Minibinder mutations against a PhzC/PhzF phenazine biosynthesis protein

Target, a PhzC/PhzF protein from Actinomycetes (possibly a single domain of it): MPTWDEGEFTWIRGRAEWAPGRLLQEYPSPAAVEALTSPPPGDGWLYVWAWQDRAAGCVRTRGFPRRGDGITEDEATGASAVVLTAALGRPLDITQGRGSQILTRLGPDGTVDVGGRVVADD

Starting minibinder, 64 residues: MRRYRLHVLDVTLRHRGRTYTFRAYVYVDVDDPNVVMPIVTPGGPQSPELQEEVRRAVLEEVRR

In silico complex, binder last:
């Protein structure tokens, strides 16, 4: 699978079916997402989200993968960003964790492009 | 703002008597190598156990 650059971002094309078991949980506001002090109850890999600016496609997210009997928050989750984008059906500007930015957009044939801000190669 | 360096690697694992290879694309924060954003292409069954094994192997390779 190729990667490609557009500005400061390097993009990867993914599919939601590559990450089965992601559970999307909408919260009423970015403040509600940010106020979580522990992983919310639930089974599976939780990706919580709220609109930060619905018109602009800005969302606030946090990821709580369930691993064995423990949950450790992920600071950035590309696979969950693909799943959320496919579910919402539009490009997103995602802020996850403590400020990880993930850009997404719809690709061809049900794919989703994920972009991360990179430093220049050597 | 987080800036990443992208790593592309293959991870090979044995799972229930079979060998699988996964291609991983891993953004690693240039200022905090514990902050990673992996995207793993399919290379085997979509079981939660295998996905967790792949994730662990990817993170070990990136952080070695």
């Amino acid at each position: 699978m190729p990667t490609w650059d557009e500005g400061e971002f390097t993009w990867i094309r993914g599919r939601a079916e590559w990450a089965p078991g992601r559970l999307l949980q909408e919260y009423p506001s970015p403040a509600a997402v940010e106020a979580l002090t522990s992983p919310p109850p639930g089974d599976g890999w939780l990706y919580v989200w709220a609109w930060q600016d619905r018109a602009a496609g800005c969302v606030r997210t946090r990821g709580f993968p369930r691993r064995g009997d423990g949950i450790t928050e992920d600071e950035a989750t590309g696979a969950s960003a693909v799943v959320l984008t496919a579910a919402l059906g539009r490009p997103l500007d995602i802020t996850q964790g403590r400020g990880s930015q993930i850009l997404t957009r719809l690709g061809p044939d049900g794919t989703v492009d994920v972009g991360g801000r990179v430093v220049a190669d050597d | 703002m987080r800036r990443y360096r992208l790593h592309v690697l293959d991870v090979t694992l044995r799972h229930r008597g079979r060998t699988y290879t996964f291609r991983a694309y891993v953004y690693v924060d240039v200022d905090d190598p514990n902050v990673v954003m992996p995207i793993v292409t399919p290379g085997g069954p979509q079981s939660p156990e295998l996905q967790e094994e792949v994730r662990r192997a990817v993170l070990e390779e990136v952080r070695r």

The site spans several target strands and the helices and loops beside them. On the binder's first strand, Tyr4 pairs its backbone with those of target Arg117 and Val119. Binder Tyr25 and Tyr27 on the second strand, and Met37 and Ile39 on the third, cover a mostly nonpolar surface that includes target Ile12, Gly78, Ile102, Val114 and Val118. A binder loop reaches target Trp18 and Pro20, and the binder's helix lies by target Arg67.

All structures and binding effects here come from computation and would have to be checked by experiment. Every mutation is in the binder, and each mutant is compared with the working design, meaning the best so far.

1. Leucine in place of both Tyr25 and Tyr27 gives a predicted loss. In the starting design, Tyr25 rests against target Met1, Thr3 and Ile12, and Tyr27 against target Ile12, Gly116 and Val118. They also hydrogen-bond to the target backbone, at Met1 and Thr10 respectively. The mutant cannot be placed reliably on the target. Leucine is nonpolar but has no ring or hydroxyl, so hydrophobicity alone seems insufficient at one or both positions.

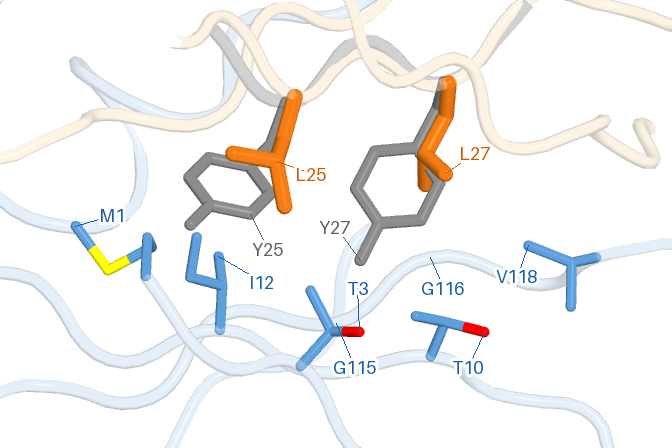
Leucine in place of binder Tyr25 and Tyr27, with old side chains gray, new ones orange and target residues, including Thr3, Thr10, Ile12 and Val118, blue. These views use one predicted model apiece and draw its polar contacts as dashes; the text goes by what most predictions agree on, which may be fewer bonds.

2. With tyrosine in place of Arg5 and threonine in place of Tyr25, predicted affinity falls. Arg5, on the first strand, originally lies against target Val119, but the mutant's contacts are uncertain. Threonine is probably too short to cover target Thr3 and Ile12 as tyrosine does, although either mutation could be responsible.

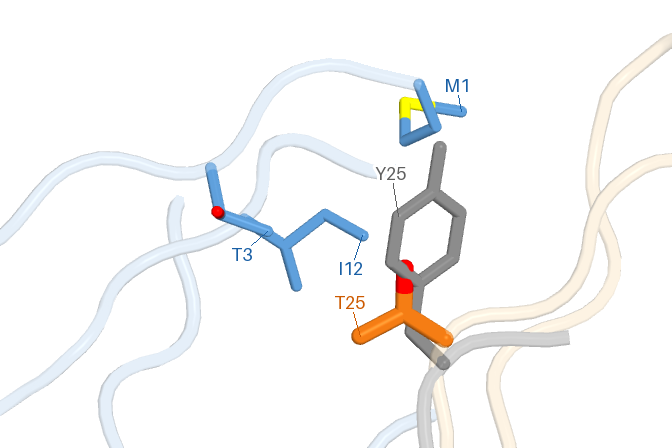
Threonine in place of binder Tyr25, beside target Met1, Thr3 and Ile12.

3. Arginine in place of Leu6 is expected to reduce affinity. This first-strand leucine sits against target Thr3, and no dependable binding arrangement emerges for the mutant. As the only mutation, arginine accounts for the loss, perhaps because a long, charged side chain fits poorly where a compact nonpolar one meets the target.

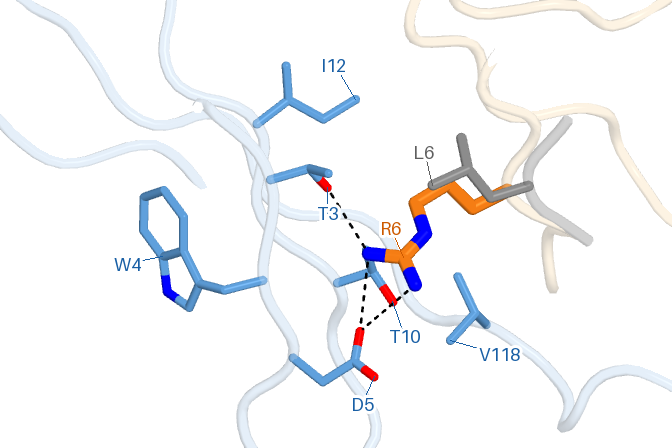
Arginine in place of binder Leu6, near target Thr3, Trp4, Asp5 and Thr10.

4. Glutamine in place of Arg2, with phenylalanine in place of Gln46, leaves predicted affinity about the same. Both are loop positions. Gln2 gives up the salt bridge to target Glu75, keeps the hydrogen bond to target Ser100 and adds hydrogen bonds with target Gln101 and Arg117. Phe46 only grazes target Pro20, where the glutamine was packed, while binder Gln51 picks up target Ala19 and Arg22. The new contacts may offset the lost ones, and neither mutation is kept.

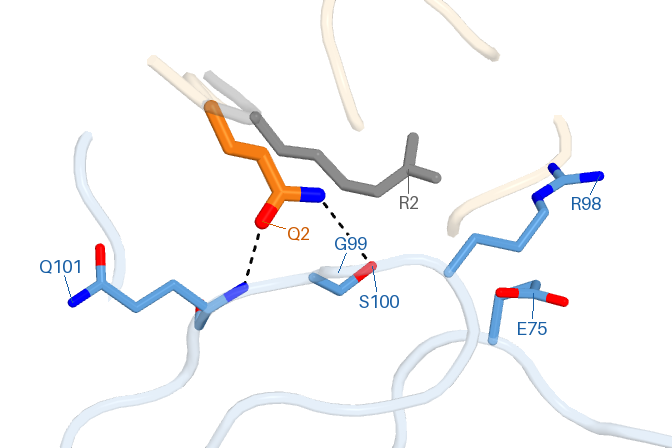
Glutamine in place of binder Arg2, with target Glu75, Ser100 and Gln101.

5. Alanine in place of Arg55 makes no appreciable difference to predicted affinity. This helix arginine sits close to target Arg67, another positive charge, whereas alanine just brushes target Trp45. Binder Arg5 also loses its contact with target Val119. Any repulsion relieved appears minor or offset, and the working design stays as it is.

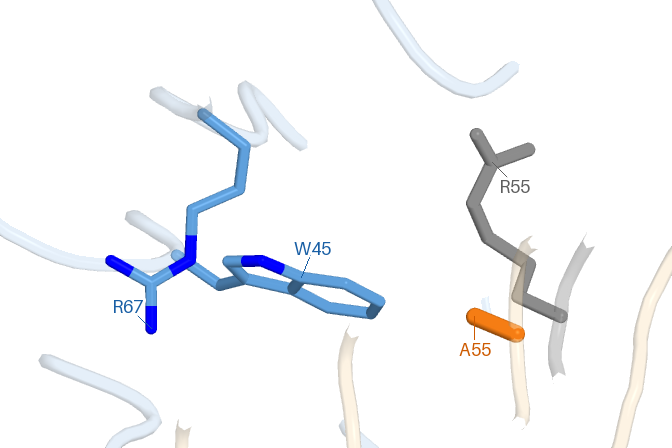
Alanine in place of binder Arg55, with target Trp45 and Arg67.

6. Isoleucine in place of Tyr25 and leucine in place of Pro42 together bring a predicted loss. Pro42 originally lies against target Trp18, and how the mutant would sit is unresolved. Isoleucine cannot reproduce the tyrosine's flat ring or hydrogen bond, and removing proline may loosen the loop. This pair does not separate the two effects.

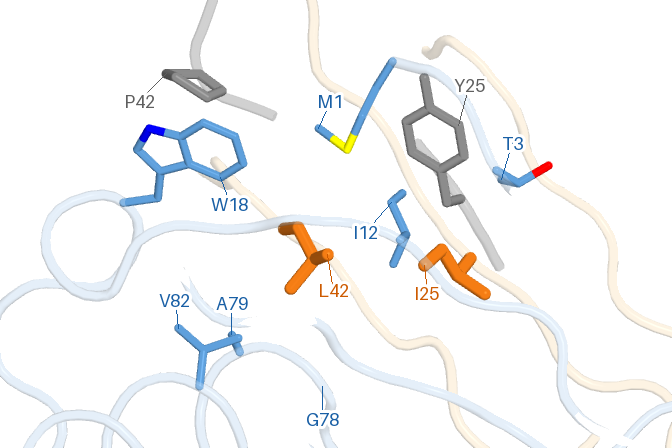
Isoleucine in place of binder Tyr25 and leucine in place of binder Pro42, near target Thr3, Ile12 and Trp18.

7. With tryptophan in place of Thr41, predicted affinity holds roughly level. The loop threonine contacts target Trp18. Tryptophan keeps that contact, extends to target Gly14 and Val82, and hydrogen-bonds to the backbone of target Arg13. However, binder Ile39 parts from target Ile12, and binder Gln46 from target Pro20. The large ring seems to gain surface at its neighbours' expense, and it is not carried forward.

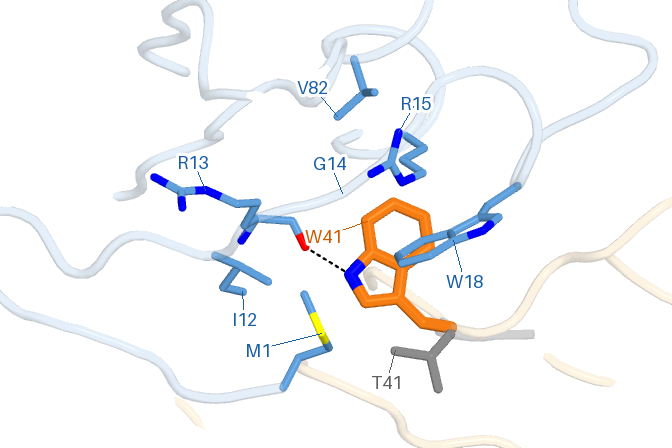
Tryptophan in place of binder Thr41, among target Arg13, Gly14, Trp18 and Val82.

8. Alanine in place of Tyr27 lowers predicted affinity. The mutant's position on the target is uncertain, but a methyl group could hardly span target Ile12, Gly116 and Val118, and cannot hydrogen-bond to the backbone of target Thr10. This single mutation shows that Tyr27 matters in the predictions, without distinguishing the role of its ring from that of its hydroxyl.

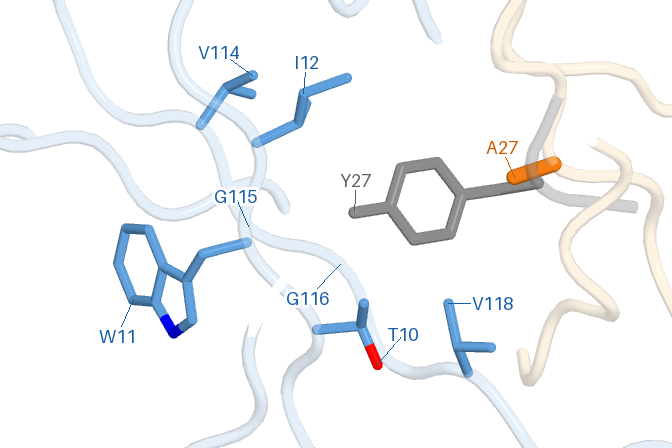
Alanine in place of binder Tyr27, facing target Thr10, Ile12, Gly116 and Val118.

9. Arginine in place of Tyr25, with histidine in place of Val35, produces a large predicted loss. Val35, on the third strand, originally touches target Glu75, and the mutant yields no trustworthy complex. Arginine would bring a charge near the nonpolar target Ile12, while histidine is bulkier than valine and less inclined to form a strand. Either or both could contribute.

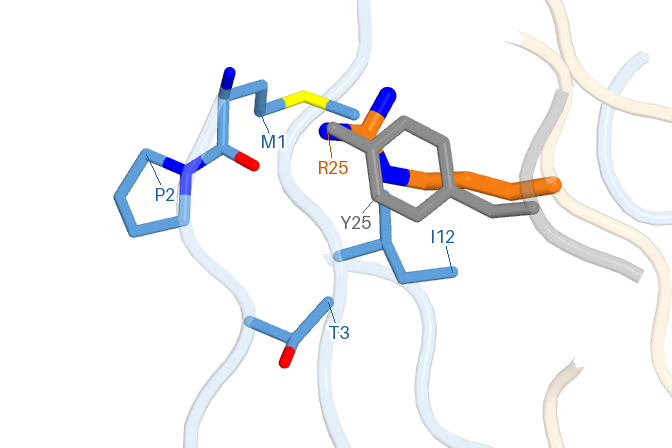
Arginine in place of binder Tyr25, laid onto the earlier design's pose beside target Met1, Pro2, Thr3 and Ile12.

10. Leucine in place of Gln51 is predicted to be about neutral. The helix glutamine rests on target Pro20, whereas leucine finds no lasting partner on the target. Elsewhere, binder Leu6 gains contact with target Thr10. Added hydrophobicity seems to offer little at position 51, and the starting design remains the working design.

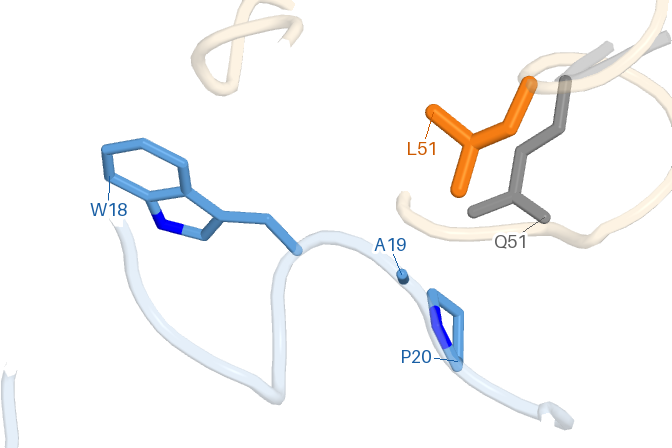
Leucine in place of binder Gln51, near target Trp18, Ala19 and Pro20.

11. With serine in place of Tyr25 and lysine in place of Met37, predicted affinity falls steeply. Met37 originally nestles against target Ala76, Thr77, Gly78 and Ile102. The mutant cannot be positioned with confidence, but lysine would put a charge on that uncharged patch, and serine would leave much of the tyrosine's space empty. Their shares of the loss are unknown.

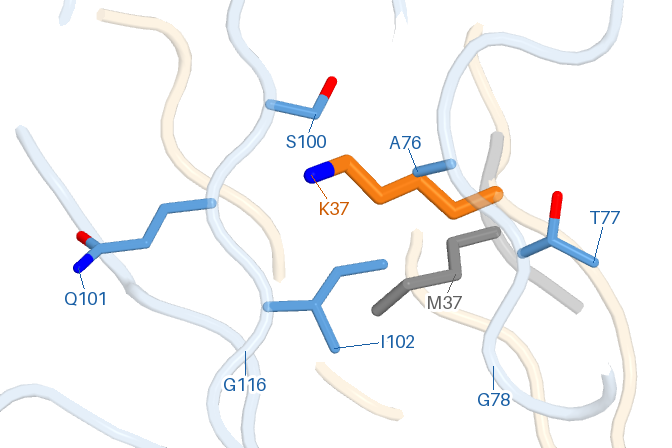
Lysine in place of binder Met37, with target Ala76, Thr77, Gly78 and Ile102.

12. Glutamate in place of Thr41 gives a predicted gain. Like threonine, it lies against target Trp18, and it forms no salt bridge with the target. Binder Ile39 trades target Ile12 for Trp18, binder Leu6 gains target Thr10, and binder Glu52 comes near the like-charged target Asp69. A small shift in packing may help, but these contacts do not clearly explain the gain. Glu41 enters the working design.

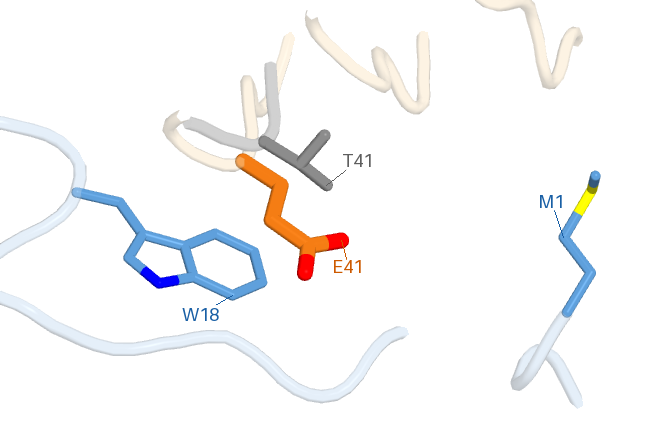
Glutamate in place of binder Thr41, beside target Met1 and Trp18.

13. Isoleucine in place of Tyr4 and valine in place of Met37 are expected to reduce affinity greatly. No reliable picture of the new interface is available. Tyr4 bonds to target Arg117 and Val119 through its backbone, which isoleucine could in principle also do. Valine is shorter than methionine and may not reach across target Ala76 to Ile102 contacts, though the mutation at position 4 cannot be ruled out.

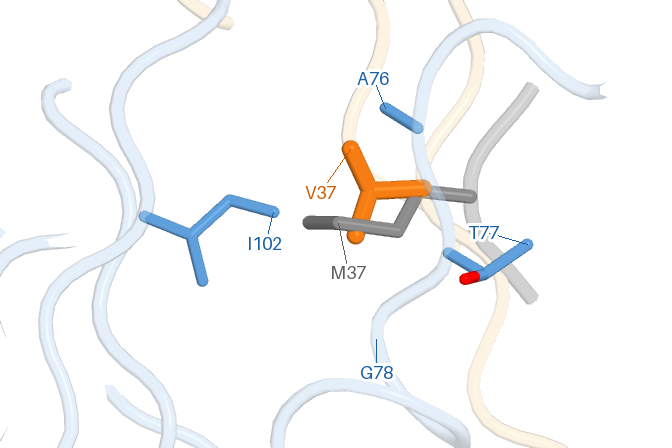
Valine in place of binder Met37, facing target Ala76, Thr77, Gly78 and Ile102.

14. Glutamine in place of Met1, with leucine in place of Tyr25, brings a large predicted loss. Gln1 keeps the methionine's contact with target Arg117 and adds a hydrogen bond to it. Leu25 still touches target Ile12 but exchanges target Thr3 for Met1. Among other shifts, binder Leu6 leaves target Thr10, and binder Gln46 loses its hydrogen bond to the backbone of target Glu17. Earlier mutants make Leu25 the likelier cause, but it is not isolated here.

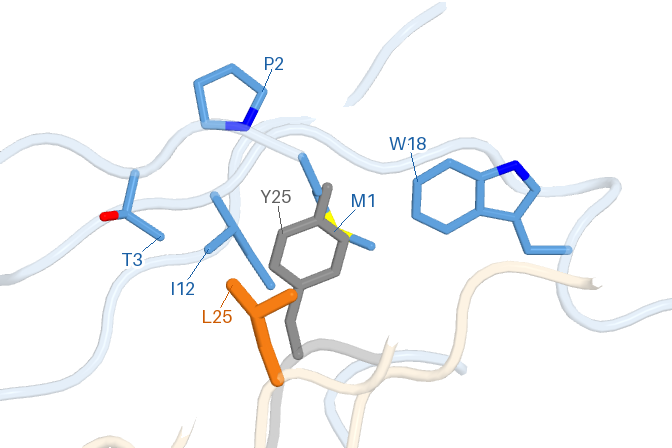
Leucine in place of binder Tyr25, near target Met1, Thr3 and Ile12.

15. With phenylalanine in place of Glu41 and aspartate in place of Pro42, predicted affinity falls. Both original residues sit against target Trp18. Phe41 hardly reaches that ring, and Asp42 only skims target Met1. Binder Ile39 also loses target Trp18, and binder Gln46 loses target Glu17 and Pro20. The loop appears to disengage, which a new salt bridge from binder Arg55 to target Asp74 does not seem to make up for.

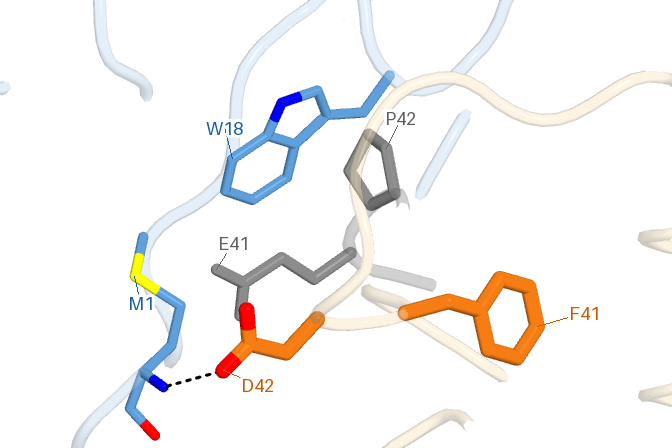
Phenylalanine in place of binder Glu41 and aspartate in place of binder Pro42, with target Met1 and Trp18.

16. Leucine in place of Tyr25 and phenylalanine in place of Glu41 cause a sharp drop in predicted affinity. In the working design, Tyr25 covers target Thr3 and Ile12, and Glu41 meets target Trp18. The new contacts cannot be assigned. Each mutation has already appeared in a pair with a predicted loss, and together they may disturb adjoining parts of the interface.

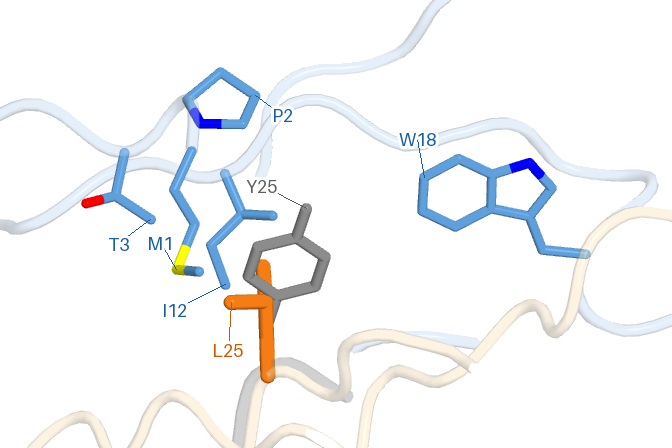
Leucine in place of binder Tyr25, overlaid on the earlier design's pose near target Thr3, Ile12 and Trp18.

17. Glutamine in place of Met1 and tyrosine in place of Arg2 are expected to enhance affinity. Gln1 makes only glancing contact with target Gly99, Gln101 and Arg117. Tyr2 lies against target Gly99 and Ser100, giving up the salt bridge to target Glu75 and the hydrogen bond to Ser100. It also removes a positive charge from beside target Arg98, which now forms a salt bridge with binder Asp32. That charge rearrangement may help, though neither mutation can be credited alone. Both join the working design.

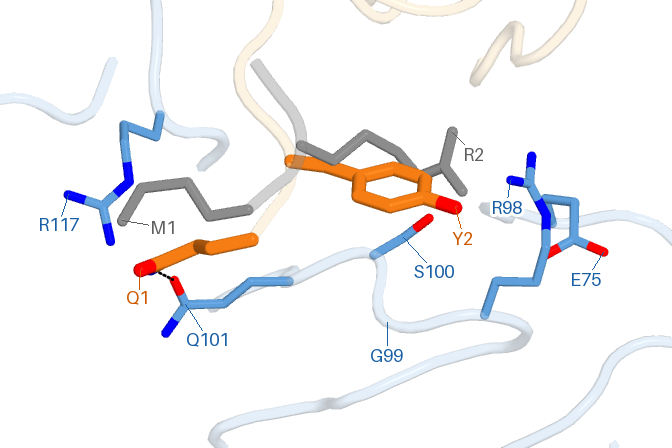
Glutamine in place of binder Met1 and tyrosine in place of binder Arg2, with target Glu75, Arg98, Ser100 and Arg117.

18. With arginine in place of Tyr2 and leucine in place of Pro42, predicted affinity rises. Arg2 recovers its salt bridge to target Glu75 and hydrogen bond to target Ser100, while binder Asp32 loses target Arg98. Leu42 only brushes target Glu17 and Trp18, whereas proline rested on the tryptophan. Binder Gln51 gains a hydrogen bond to the target backbone at Pro20, as binder Gln46 loses one at Glu17. The contacts do not settle which mutation helps, and both are kept. Since leucine is tolerated here, the loss in mutant 6 more probably came from replacing Tyr25.

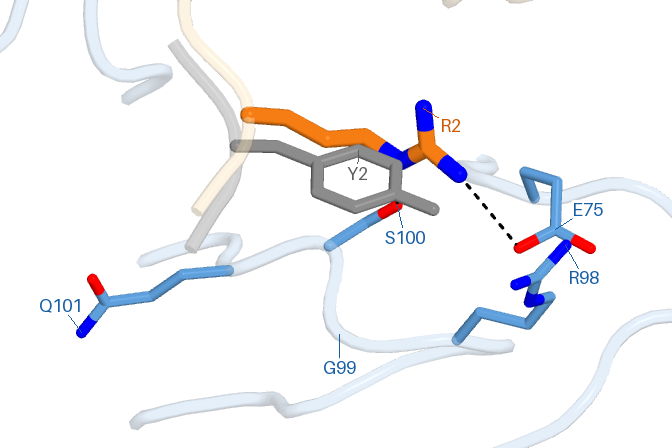
Arginine in place of binder Tyr2, near target Glu75, Arg98, Gly99 and Ser100.

19. Glutamine in place of Tyr27, with leucine in place of Met37, gives a large predicted loss. The mutant has no well-defined placement. Glutamine can form hydrogen bonds but offers no ring to target Ile12, Gly116 and Val118. Branched leucine may fit less well by target Gly78 and Ile102 than flexible methionine does. The effects are not separated, and neither mutation is kept.

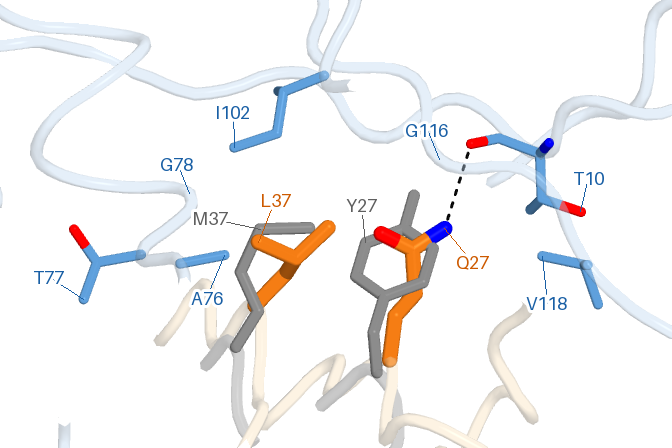
Glutamine in place of binder Tyr27 and leucine in place of binder Met37, with target Thr10, Gly78, Ile102 and Val118.

The best design overall is mutant 18, a large predicted gain over the start, with a confidently modelled interface. It carries glutamine in place of Met1, glutamate in place of Thr41 and leucine in place of Pro42.

Final minibinder: QRRYRLHVLDVTLRHRGRTYTFRAYVYVDVDDPNVVMPIVELGGPQSPELQEEVRRAVLEEVRR

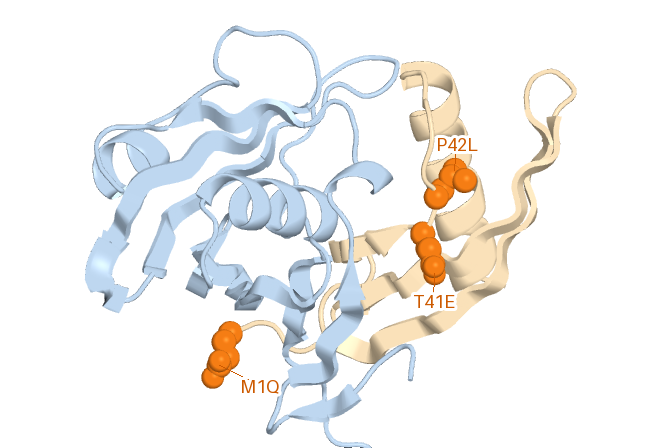
The whole final complex, with the target pale blue, the binder pale orange and the side chains that differ from the start as orange spheres.

The predictions favour a binder whose strands keep their original fit. That means backbone pairing from Tyr4 to target Arg117 and Val119, leucine at position 6, tyrosines at 25 and 27 over target Ile12, and a long, flexible, nonpolar methionine at 37. Single mutations support binder Leu6 and Tyr27. Binder Tyr25 and Met37 are changed only in pairs, but every such pair loses predicted affinity. Binder Ile39 shares this surface and is untested.

The predicted gains all come from mutations in the binder's loops. The favoured combination has Gln1 by target Arg117, Arg2 by target Glu75 and Ser100, and Glu41 against target Trp18, followed by Leu42. Only Glu41 shows a gain by itself, and position 2 also accepts glutamine or tyrosine in the pairs tried. Tryptophan at 41, leucine at 51 and alanine at 55 offer no predicted advantage. The predictions argue against combining Phe41 with Asp42, and most consistently against shrinking, reshaping or adding charge to the strand side chains that cover the target's nonpolar surface.